# Reading the interface of a minibinder for a nuclear transport factor 2 family protein

The target is a nuclear transport factor 2 family protein from Ilumatobacter sp., or possibly one domain of it.

Target sequence: MGLNPAAPDPSGEVGGDLGVALAYVAALGGDDPAAVVELVGDDFRNEHHAELGSGCVGREEYARRLPGFFATFADRRYDVVEAAIGALVRPDPDPGRSAASDVGRGSDTGSDTGAVDGAEAGSEVVVRYRFGADVDGVRIDIPGVMWISVRDGRVARRLDCWDSLTFHRQTGTAPSP

Starting binder: SGFDADDENFILSDEFFELLMEFLERRAERLEEARESGEISDEEYEWYMSWVENLMEWVEARR

Backbone model:
């Protein structure tokens, strides 16, 4: 646990989409719901325990739910243990450069290099974490994993899967029959 | 290698896939231990395991 550098380093060397995903996780552990909302897309889907419900559809509905999440889980911490990134199969064959900044935009066919750099290709990020919070006077500490889809520099979808048995044991609750 | 790029144009890297599946496999092992020890009932086991298995299937289908 002494490696809570899980807060992203603002260095900016992390690939853009991985950086977006990690910033989203850090914002969930912060104290400003608006910071979370700024990181998700308009048609954001939040899927939590896929079997437990349909999730949340849309940025506006998510914004309405976030204050309740922050109130229920006080003193939240997400400790990122590891992360991995995957990409869609058709990566741009022009690796690694912002074509706009190199090409010098001179009214050329600037979009001509213009296989869209990551604009149509998304990234998929998996984050393994430990989640700590105070819930009704009980401190929880549960492991989980998130699958985060990033599109156009924002989180488009999040699937969150955490150890619900450990959660139930720590809170003294059980699955609803 | 057997990936079907024509279908989804989406390939999980080995590291991405391994991280996700190892977590799910660890959850399954914990649930088996909990059932065998009597910590959870067979009904509770089925509830927890059903969506672990569903997610594993969903991930495998995207491979």
């Amino acid at each position: 646990m002494g490696l809570n550098p899980a807060a992203p380093d603002p260095s900016g060397e992390v690939g853009g989409d991985l950086g977006v995903a990690l910033a989203y996780v850090a914002a969930l552990g912060g104290d400003d719901p608006a910071a979370v909302v700024e990181l998700v897309g308009d048609d954001f889907r939040n899927e939590h325990h896929a079997e437990l419900g349909s999730g949340c559809v849309g940025r506006e509905e998510y914004a309405r739910r976030l204050p309740g999440f922050f109130a229920t889980f006080a003193d939240r911490r997400y400790d990122v243990v590891e992360a991995a990134i995957g990409a869609l199969v058709r990566p741009d064959p022009d690796p690694g450069r912002s074509a706009a900044s190199d090409v010098g935009r001179g009214s050329d066919t600037g979009s001509d290099t213009g296989a869209v750099d990551g604009a149509e290709a998304g990234s998929e990020v998996v984050v393994r974490y430990r989640f700590g919070a105070d819930v009704d006077g009980v401190r929880i500490d549960i492991p989980g994993v998130m699958w985060i889809s990033v599109r156009d520099g924002r989180v488009a979808r999040r699937l969150d899967c955490w150890d619900s048995l450990t959660f139930h044991r720590q809170t003294g609750t059980a699955p609803s029959p | 290698s057997g990936f079907d790029a024509d279908d989804e144009n989406f390939i999980l890297s080995d590291e991405f896939f391994e991280l996700l599946m190892e977590f799910l496999e660890r959850r399954a092992e914990r649930l088996e231990e909990a059932r065998e020890s009597g910590e959870i009932s067979d009904e509770e086991y089925e509830w927890y395991m059903s969506w672990v298995e569903n997610l594993m299937e969903w991930v495998e289908a995207r491979r």

The site spans target strands carrying Val126, Val145 and Trp147, neighbouring loops, and a helix carrying Leu165, His168 and Arg169. The binder has 63 residues and two helices.

Every structure here, like every gain, loss or tie, is calculated rather than measured. Each mutant is compared with the reference, the best design so far. Changes are always in the binder, and target residues are marked as such.

## Mutant 1

Problem: What does Ile11→Phe/Ala34→Gly do in the opening loop and helix 1?

Solution: The predicted effect is negative. Ile11 rests against target Val89 and Ala34 grazes target Leu165, but the mutant cannot be placed reliably. Extra loop bulk or a helix loosened by glycine could be responsible.

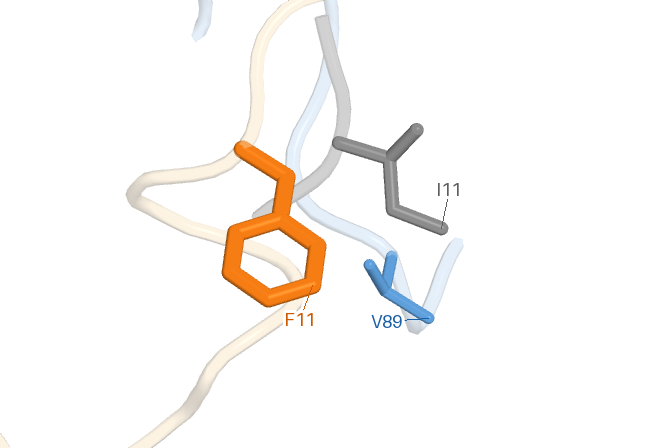
Ile11→Phe is overlaid on the reference near target Val89, with the old side chain gray, the new orange and target residues blue. The close-ups each come from a single predicted structure, whose polar contacts are dashed; the discussion ignores those that don't recur across predictions.

## Mutant 2

Problem: How does Phe23→His, in helix 1, fare?

Solution: Its predicted effect is strongly negative. Phe23 covers target Arg128, Pro143, Gly144 and Val145, whereas histidine yields no dependable complex. A smaller, more polar ring probably suits this largely nonpolar patch poorly.

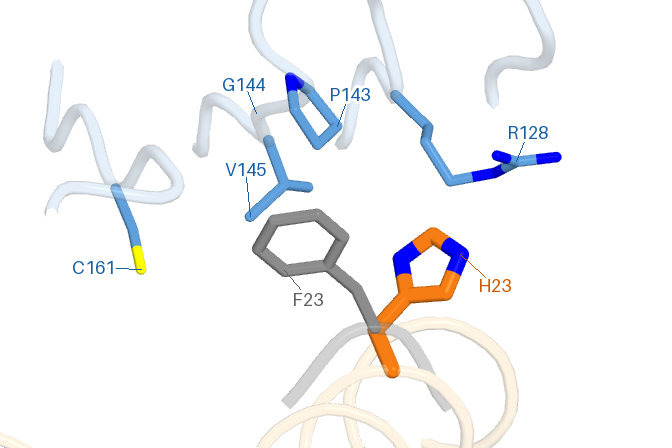
Phe23→His is overlaid beside target Arg128, Pro143 and Val145.

## Mutant 3

Problem: What follows from Phe16→Arg/Leu20→Phe in helix 1?

Solution: A large negative effect is predicted. Both original residues lie against target Val126 and Trp147, and the mutant's placement is uncertain. Burying a charge or crowding this surface with a ring could each explain it.

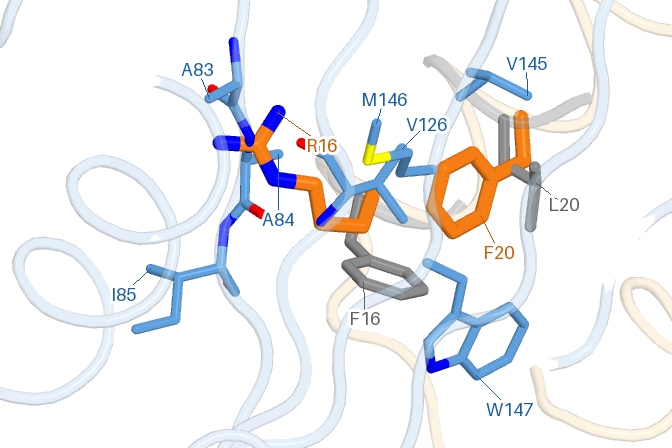
Phe16→Arg/Leu20→Phe is overlaid near target Val126, Val145 and Trp147.

## Mutant 4

Problem: What happens with Arg26→Lys in helix 1?

Solution: The predicted effect is neutral, and the reference stays. Arg26 sits near the similarly charged target Arg128, while lysine makes no lasting contact. Binder Arg27 also loses its salt bridge to target Asp163, perhaps offsetting any relief from repulsion.

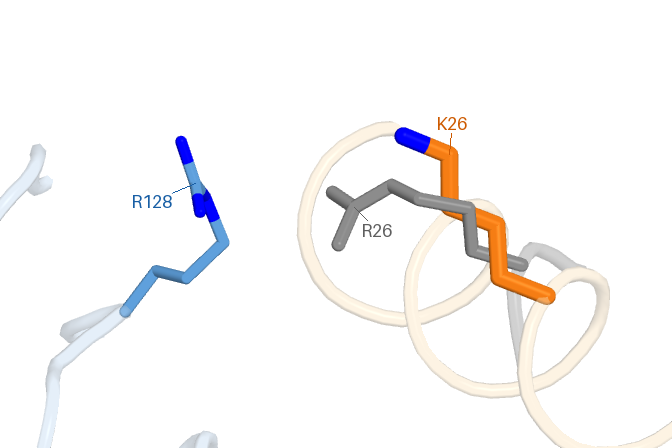
Arg26→Lys appears beside target Arg128.

## Mutant 5

Problem: How does Ile11→Leu/Arg62→Ile, in the opening loop and helix 2, compare?

Solution: The prediction is strongly negative. In the reference, Ile11 meets target Val89 and Arg62 meets target Trp147. With no trustworthy model of the mutant complex, neither change can be singled out.

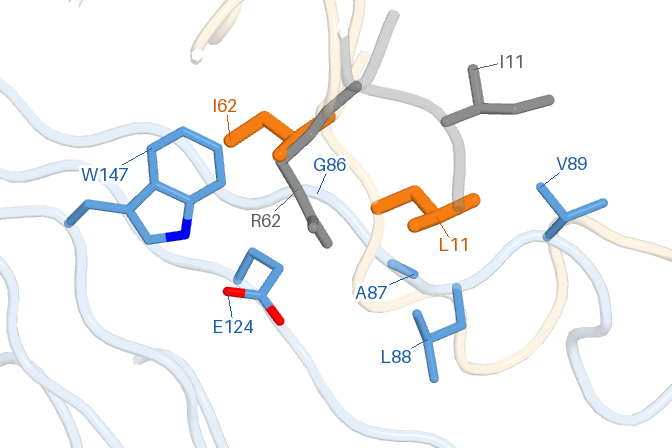
Ile11→Leu/Arg62→Ile is overlaid near target Val89, Glu124 and Trp147.

## Mutant 6

Problem: What comes of Leu19→Ala/Leu55→Phe, one change in each helix?

Solution: The pair has a strongly negative predicted effect. Leu19 touches target Glu82, Ala83 and Val126, and Leu55 touches target Leu159 and Cys161. The mutant finds no convincing position, possibly because alanine leaves a gap or phenylalanine needs too much room.

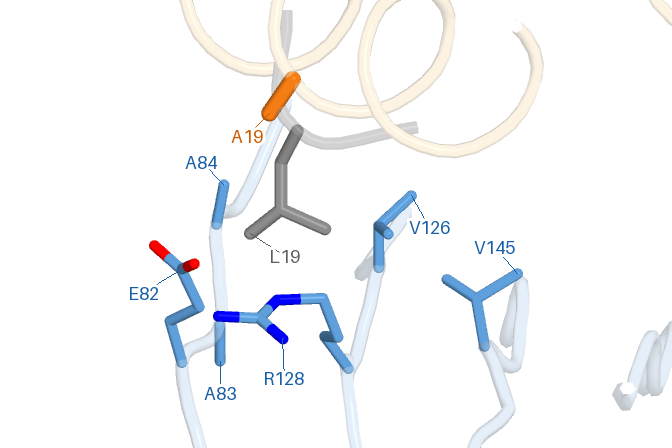
Leu19→Ala is overlaid against target Glu82, Ala83 and Val126.

## Mutant 7

Problem: What does Leu19→Gln/Leu20→Phe do in helix 1?

Solution: The predicted effect is negative and large. Both leucines contact target Val126, and without them the binder's position is unresolved. Added polarity at 19, added bulk at 20, or both may disrupt that packing.

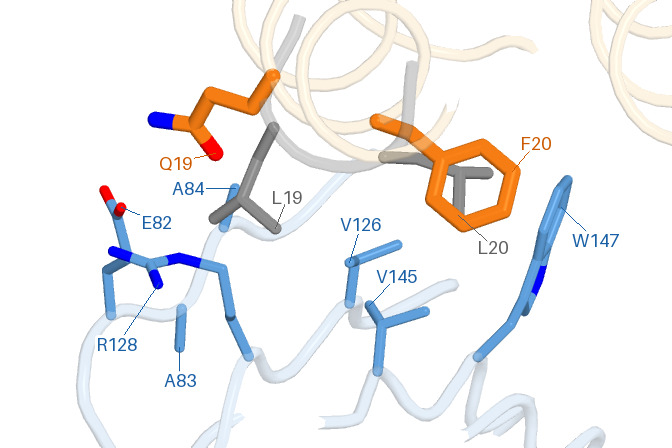
Leu19→Gln/Leu20→Phe is overlaid near target Ala83, Val126 and Trp147.

## Mutant 8

Problem: How does Arg30→Gln/Ile40→Val, in helix 1 and the connecting loop, fare?

Solution: A negative effect is predicted. Arg30 forms a salt bridge with target Asp163 and a hydrogen bond with target Thr166, while Ile40 brushes target Leu165 and Arg169. Glutamine removes a charge and valine trims a side chain, but no reliable complex shows which matters.

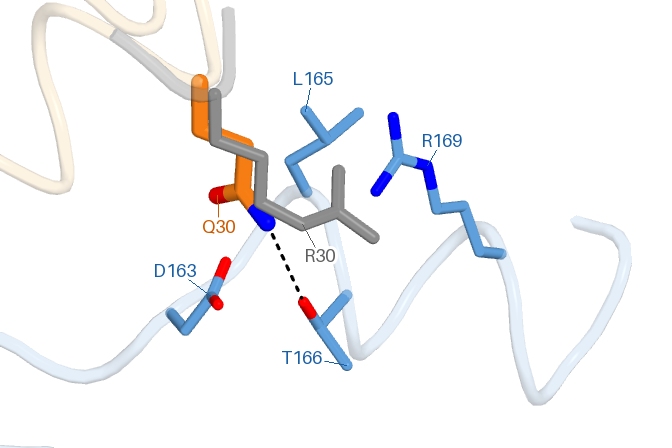
Arg30→Gln appears with target Asp163, Leu165, Thr166 and Arg169.

## Mutant 9

Problem: What follows from Phe16→Glu in helix 1?

Solution: The prediction is sharply negative. Phe16 lies across target Glu124, Val125, Val126 and Trp147, and the mutant has no clear placement. Glutamate would plausibly be costly to bury here, especially beside another acid.

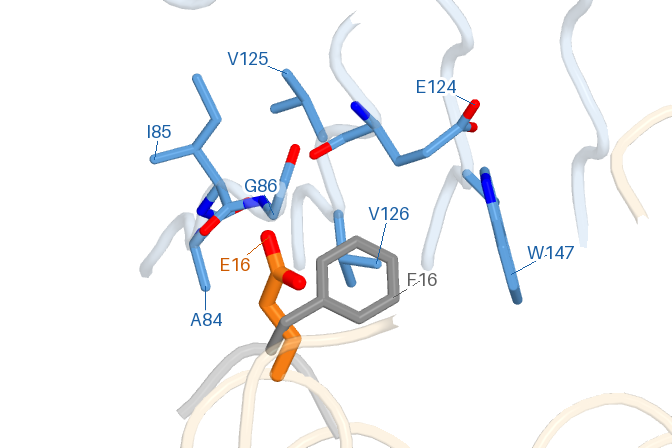
Phe16→Glu is overlaid beside target Glu124, Val126 and Trp147.

## Mutant 10

Problem: What happens with Trp58→Phe in helix 2?

Solution: The predicted effect is positive, and this mutant becomes the reference. Either ring contacts target Trp147. Elsewhere, binder Ser13 gains a hydrogen bond to the backbone of target Ile85, Leu19 reaches target Arg128, and Ile11 leaves target Val89. The smaller ring may let the binder settle more comfortably.

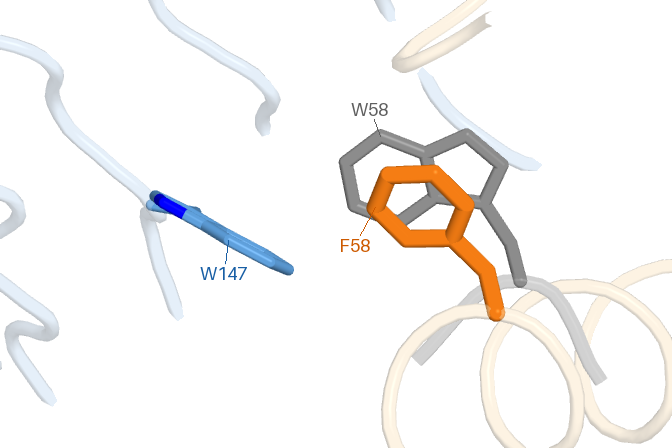
Trp58→Phe appears beside target Trp147.

## Mutant 11

Problem: How does Leu20→Val, in helix 1, compare?

Solution: It has a strongly negative predicted effect. Leucine spans target Val126, Val145 and Trp147, but valine reaches only the first, suggesting that length matters. Binder Ser13 also loses its hydrogen bond, and Arg62 nears the like-charged target Arg157. New packing by binder Phe58 and Arg62 evidently does not compensate.

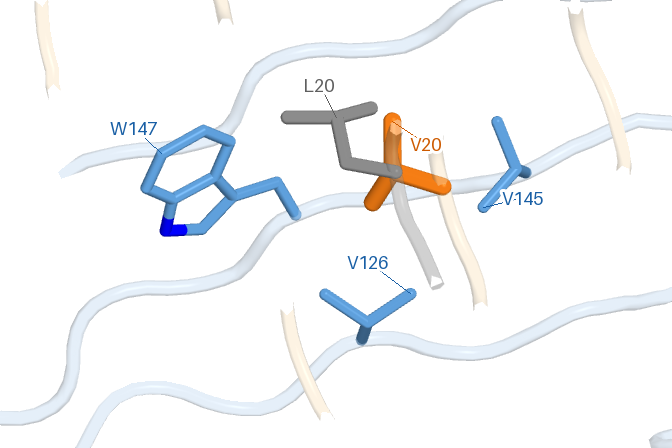
Leu20→Val appears with target Val126, Val145 and Trp147.

## Mutant 12

Problem: What does Arg62→Asn do at the end of helix 2?

Solution: The predicted effect is strongly negative. Arg62 has no persistent target contact in this reference, and the mutant cannot be positioned with confidence. The contacts do not explain this result.

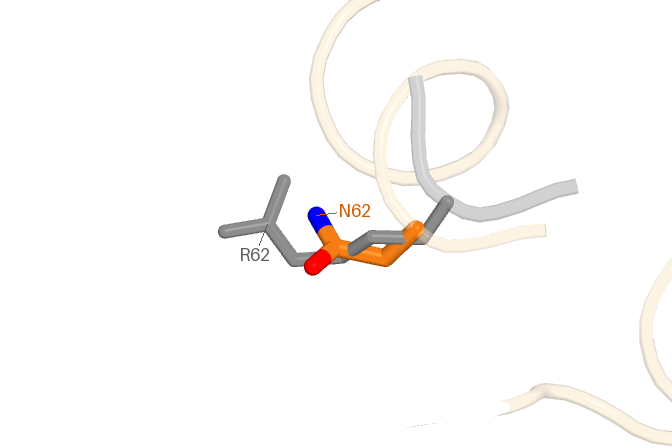
Arg62→Asn is overlaid on the reference, with no target residue near enough to draw.

## Mutant 13

Problem: What comes of Phe16→Thr/Arg27→Gln in helix 1?

Solution: A positive effect is predicted, and both changes join Phe58 in the reference. Thr16 keeps target Ile85 and Val126, adds Ala84, and gives up Gly86, Glu124, Val125 and Trp147. Gln27 touches target Asp163, as arginine does.

Binder Phe10 gains contact with target Arg157 and Arg62 with target Trp147, while binder Ser13 loses its hydrogen bond and Glu15 leaves target Ala84. Position 16 can apparently do without a ring, though neither change can be credited alone.

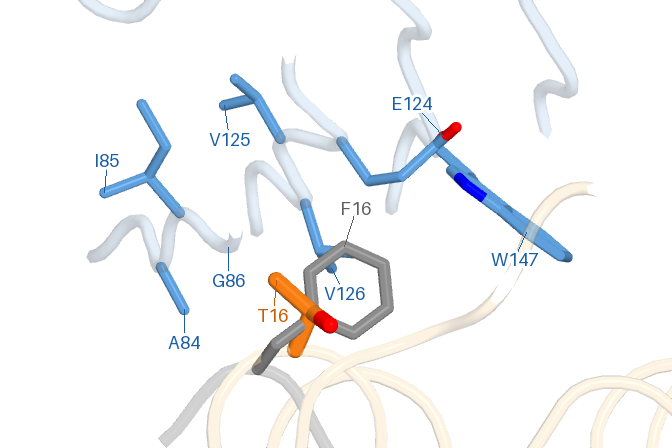
Phe16→Thr appears with target Ala84, Ile85, Val126 and Trp147.

## Mutant 14

Problem: How does Leu19→Asn, in helix 1, fare?

Solution: The prediction is strongly negative. Leu19 fits against target Glu82, Ala83, Val126 and Arg128, while asparagine gives no dependable arrangement. Despite the charged neighbours, this spot seems to favor a hydrocarbon side chain.

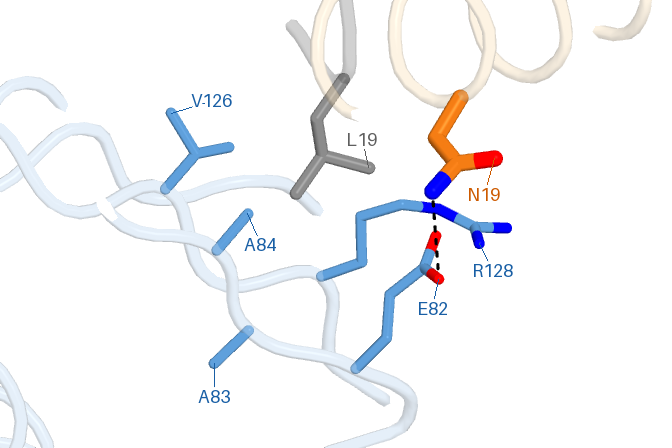
Leu19→Asn appears among target Glu82, Ala83, Val126 and Arg128.

## Mutant 15

Problem: What follows from Glu8→Pro/Tyr48→Arg, in the opening loop and helix 2?

Solution: Together they have a large negative predicted effect. Tyr48 nestles against target Ser164, Leu165, His168 and Pro175, hydrogen bonding to the histidine. Arginine offers only a hydrogen bond to target Ser164. Glu8 skims target Arg90, whereas proline has no stable contact.

The binder shifts, with Leu31 leaving target Leu165 and Phe3 meeting target Glu47. Lost tyrosine packing is a likely cause, but proline may contribute.

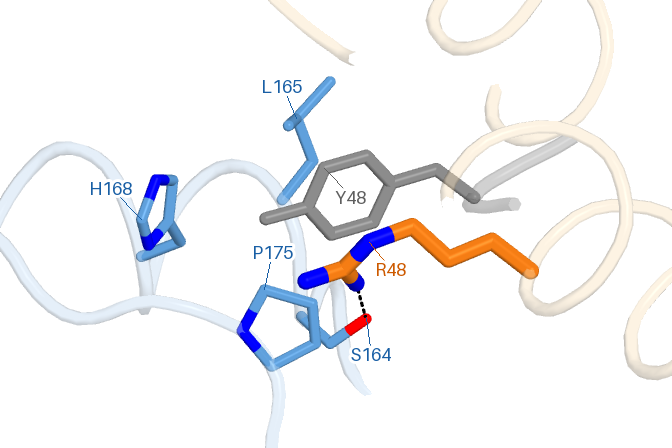
Tyr48→Arg appears with target Ser164, Leu165, His168 and Pro175.

## Mutant 16

Problem: What does Leu19→Tyr do in helix 1?

Solution: Its predicted effect is strongly negative. No reliable complex emerges, and tyrosine may be too bulky for leucine's place by target Ala83 and Val126. Taken with the alanine, glutamine and asparagine mutants, this suggests that both size and nonpolar character matter.

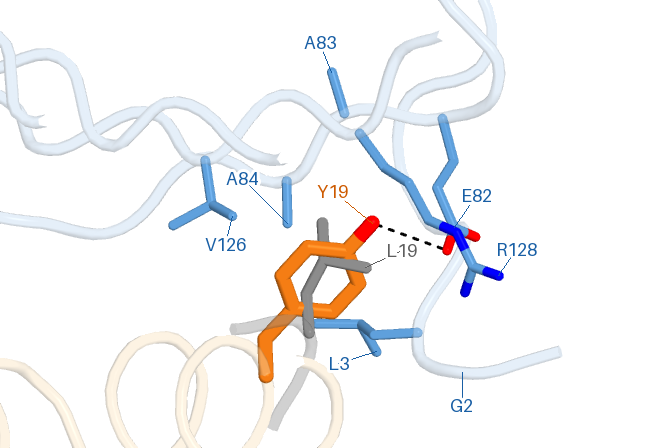
Leu19→Tyr appears near target Glu82, Ala83, Val126 and Arg128.

## Mutant 17

Problem: What happens with Arg30→Glu in helix 1?

Solution: The predicted effect is roughly neutral, so Arg30 stays. Glutamate gives up the salt bridge to target Asp163, packing with target Leu165 and the hydrogen bond to target Thr166. It also trades a like-charged neighbour, target Arg169, for another, Asp163. Binder Tyr48 loses its hydrogen bond too.

In possible compensation, Gln27 gains a hydrogen bond to target Asp163 and Trp47 reaches target Pro177. The salt bridge appears dispensable here, which cautions against blaming it for mutant 8.

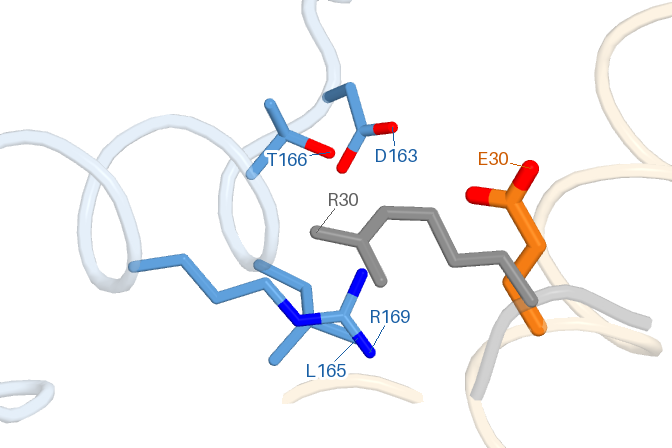
Arg30→Glu appears with target Asp163, Leu165, Thr166 and Arg169.

## Mutant 18

Problem: How does Glu8→Trp/Phe23→Leu, in the opening loop and helix 1, compare?

Solution: A strongly negative effect is predicted. Glu8 only grazes target Arg90, whereas Phe23 covers target Pro143, Gly144 and Val145. The mutant's placement is uncertain. Losing the flat ring at 23 is a plausible cause, although the added tryptophan cannot be excluded.

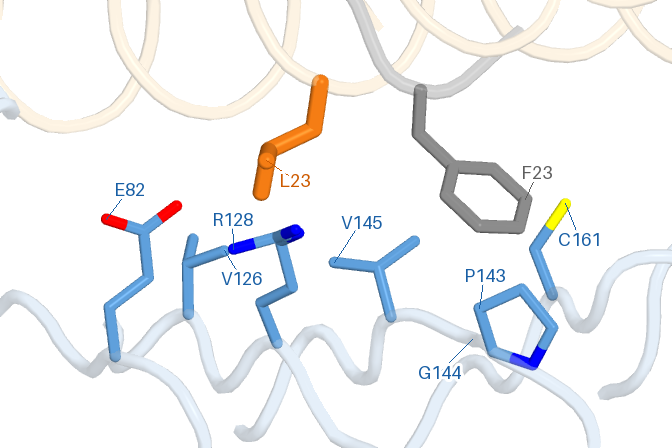
Phe23→Leu appears beside target Pro143, Gly144 and Val145.

## What the target wants from a binder

The best design is mutant 13, carrying Phe16→Thr/Arg27→Gln/Trp58→Phe. Relative to the start, the predicted effect is strongly positive, and the interface is modelled with confidence.

Final binder: SGFDADDENFILSDETFELLMEFLERQAERLEEARESGEISDEEYEWYMSWVENLMEFVEARR

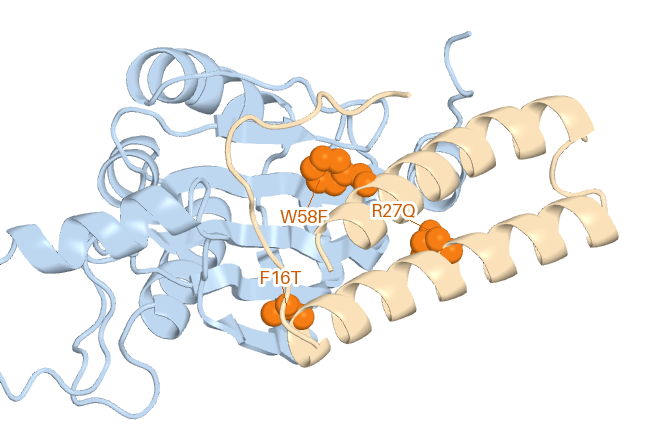
The final complex shows the target in pale blue and the binder in pale orange, with side chains that differ from the start as orange spheres.

The predictions favor a closely fitted nonpolar face on helix 1: Leu19 against target Ala83 and Val126, Leu20 reaching target Val145 and Trp147, and Phe23 over target Pro143 to Val145. Every replacement tried at these positions, whether smaller, larger or more polar, fares poorly alone or in a pair. Position 16 accepts uncharged threonine, at least alongside Gln27, but charge there is best avoided.

On helix 2, they favor phenylalanine over tryptophan at 58, beside target Trp147, and keeping Arg62, for reasons that remain unclear. Paired changes give weaker support for Tyr48 against the target helix and Leu55 against target Leu159 and Cys161. Lysine at 26 and even a charge reversal at 30 make little predicted difference, so preserving the shape of the nonpolar core appears to matter more than keeping the salt bridges to target Asp163.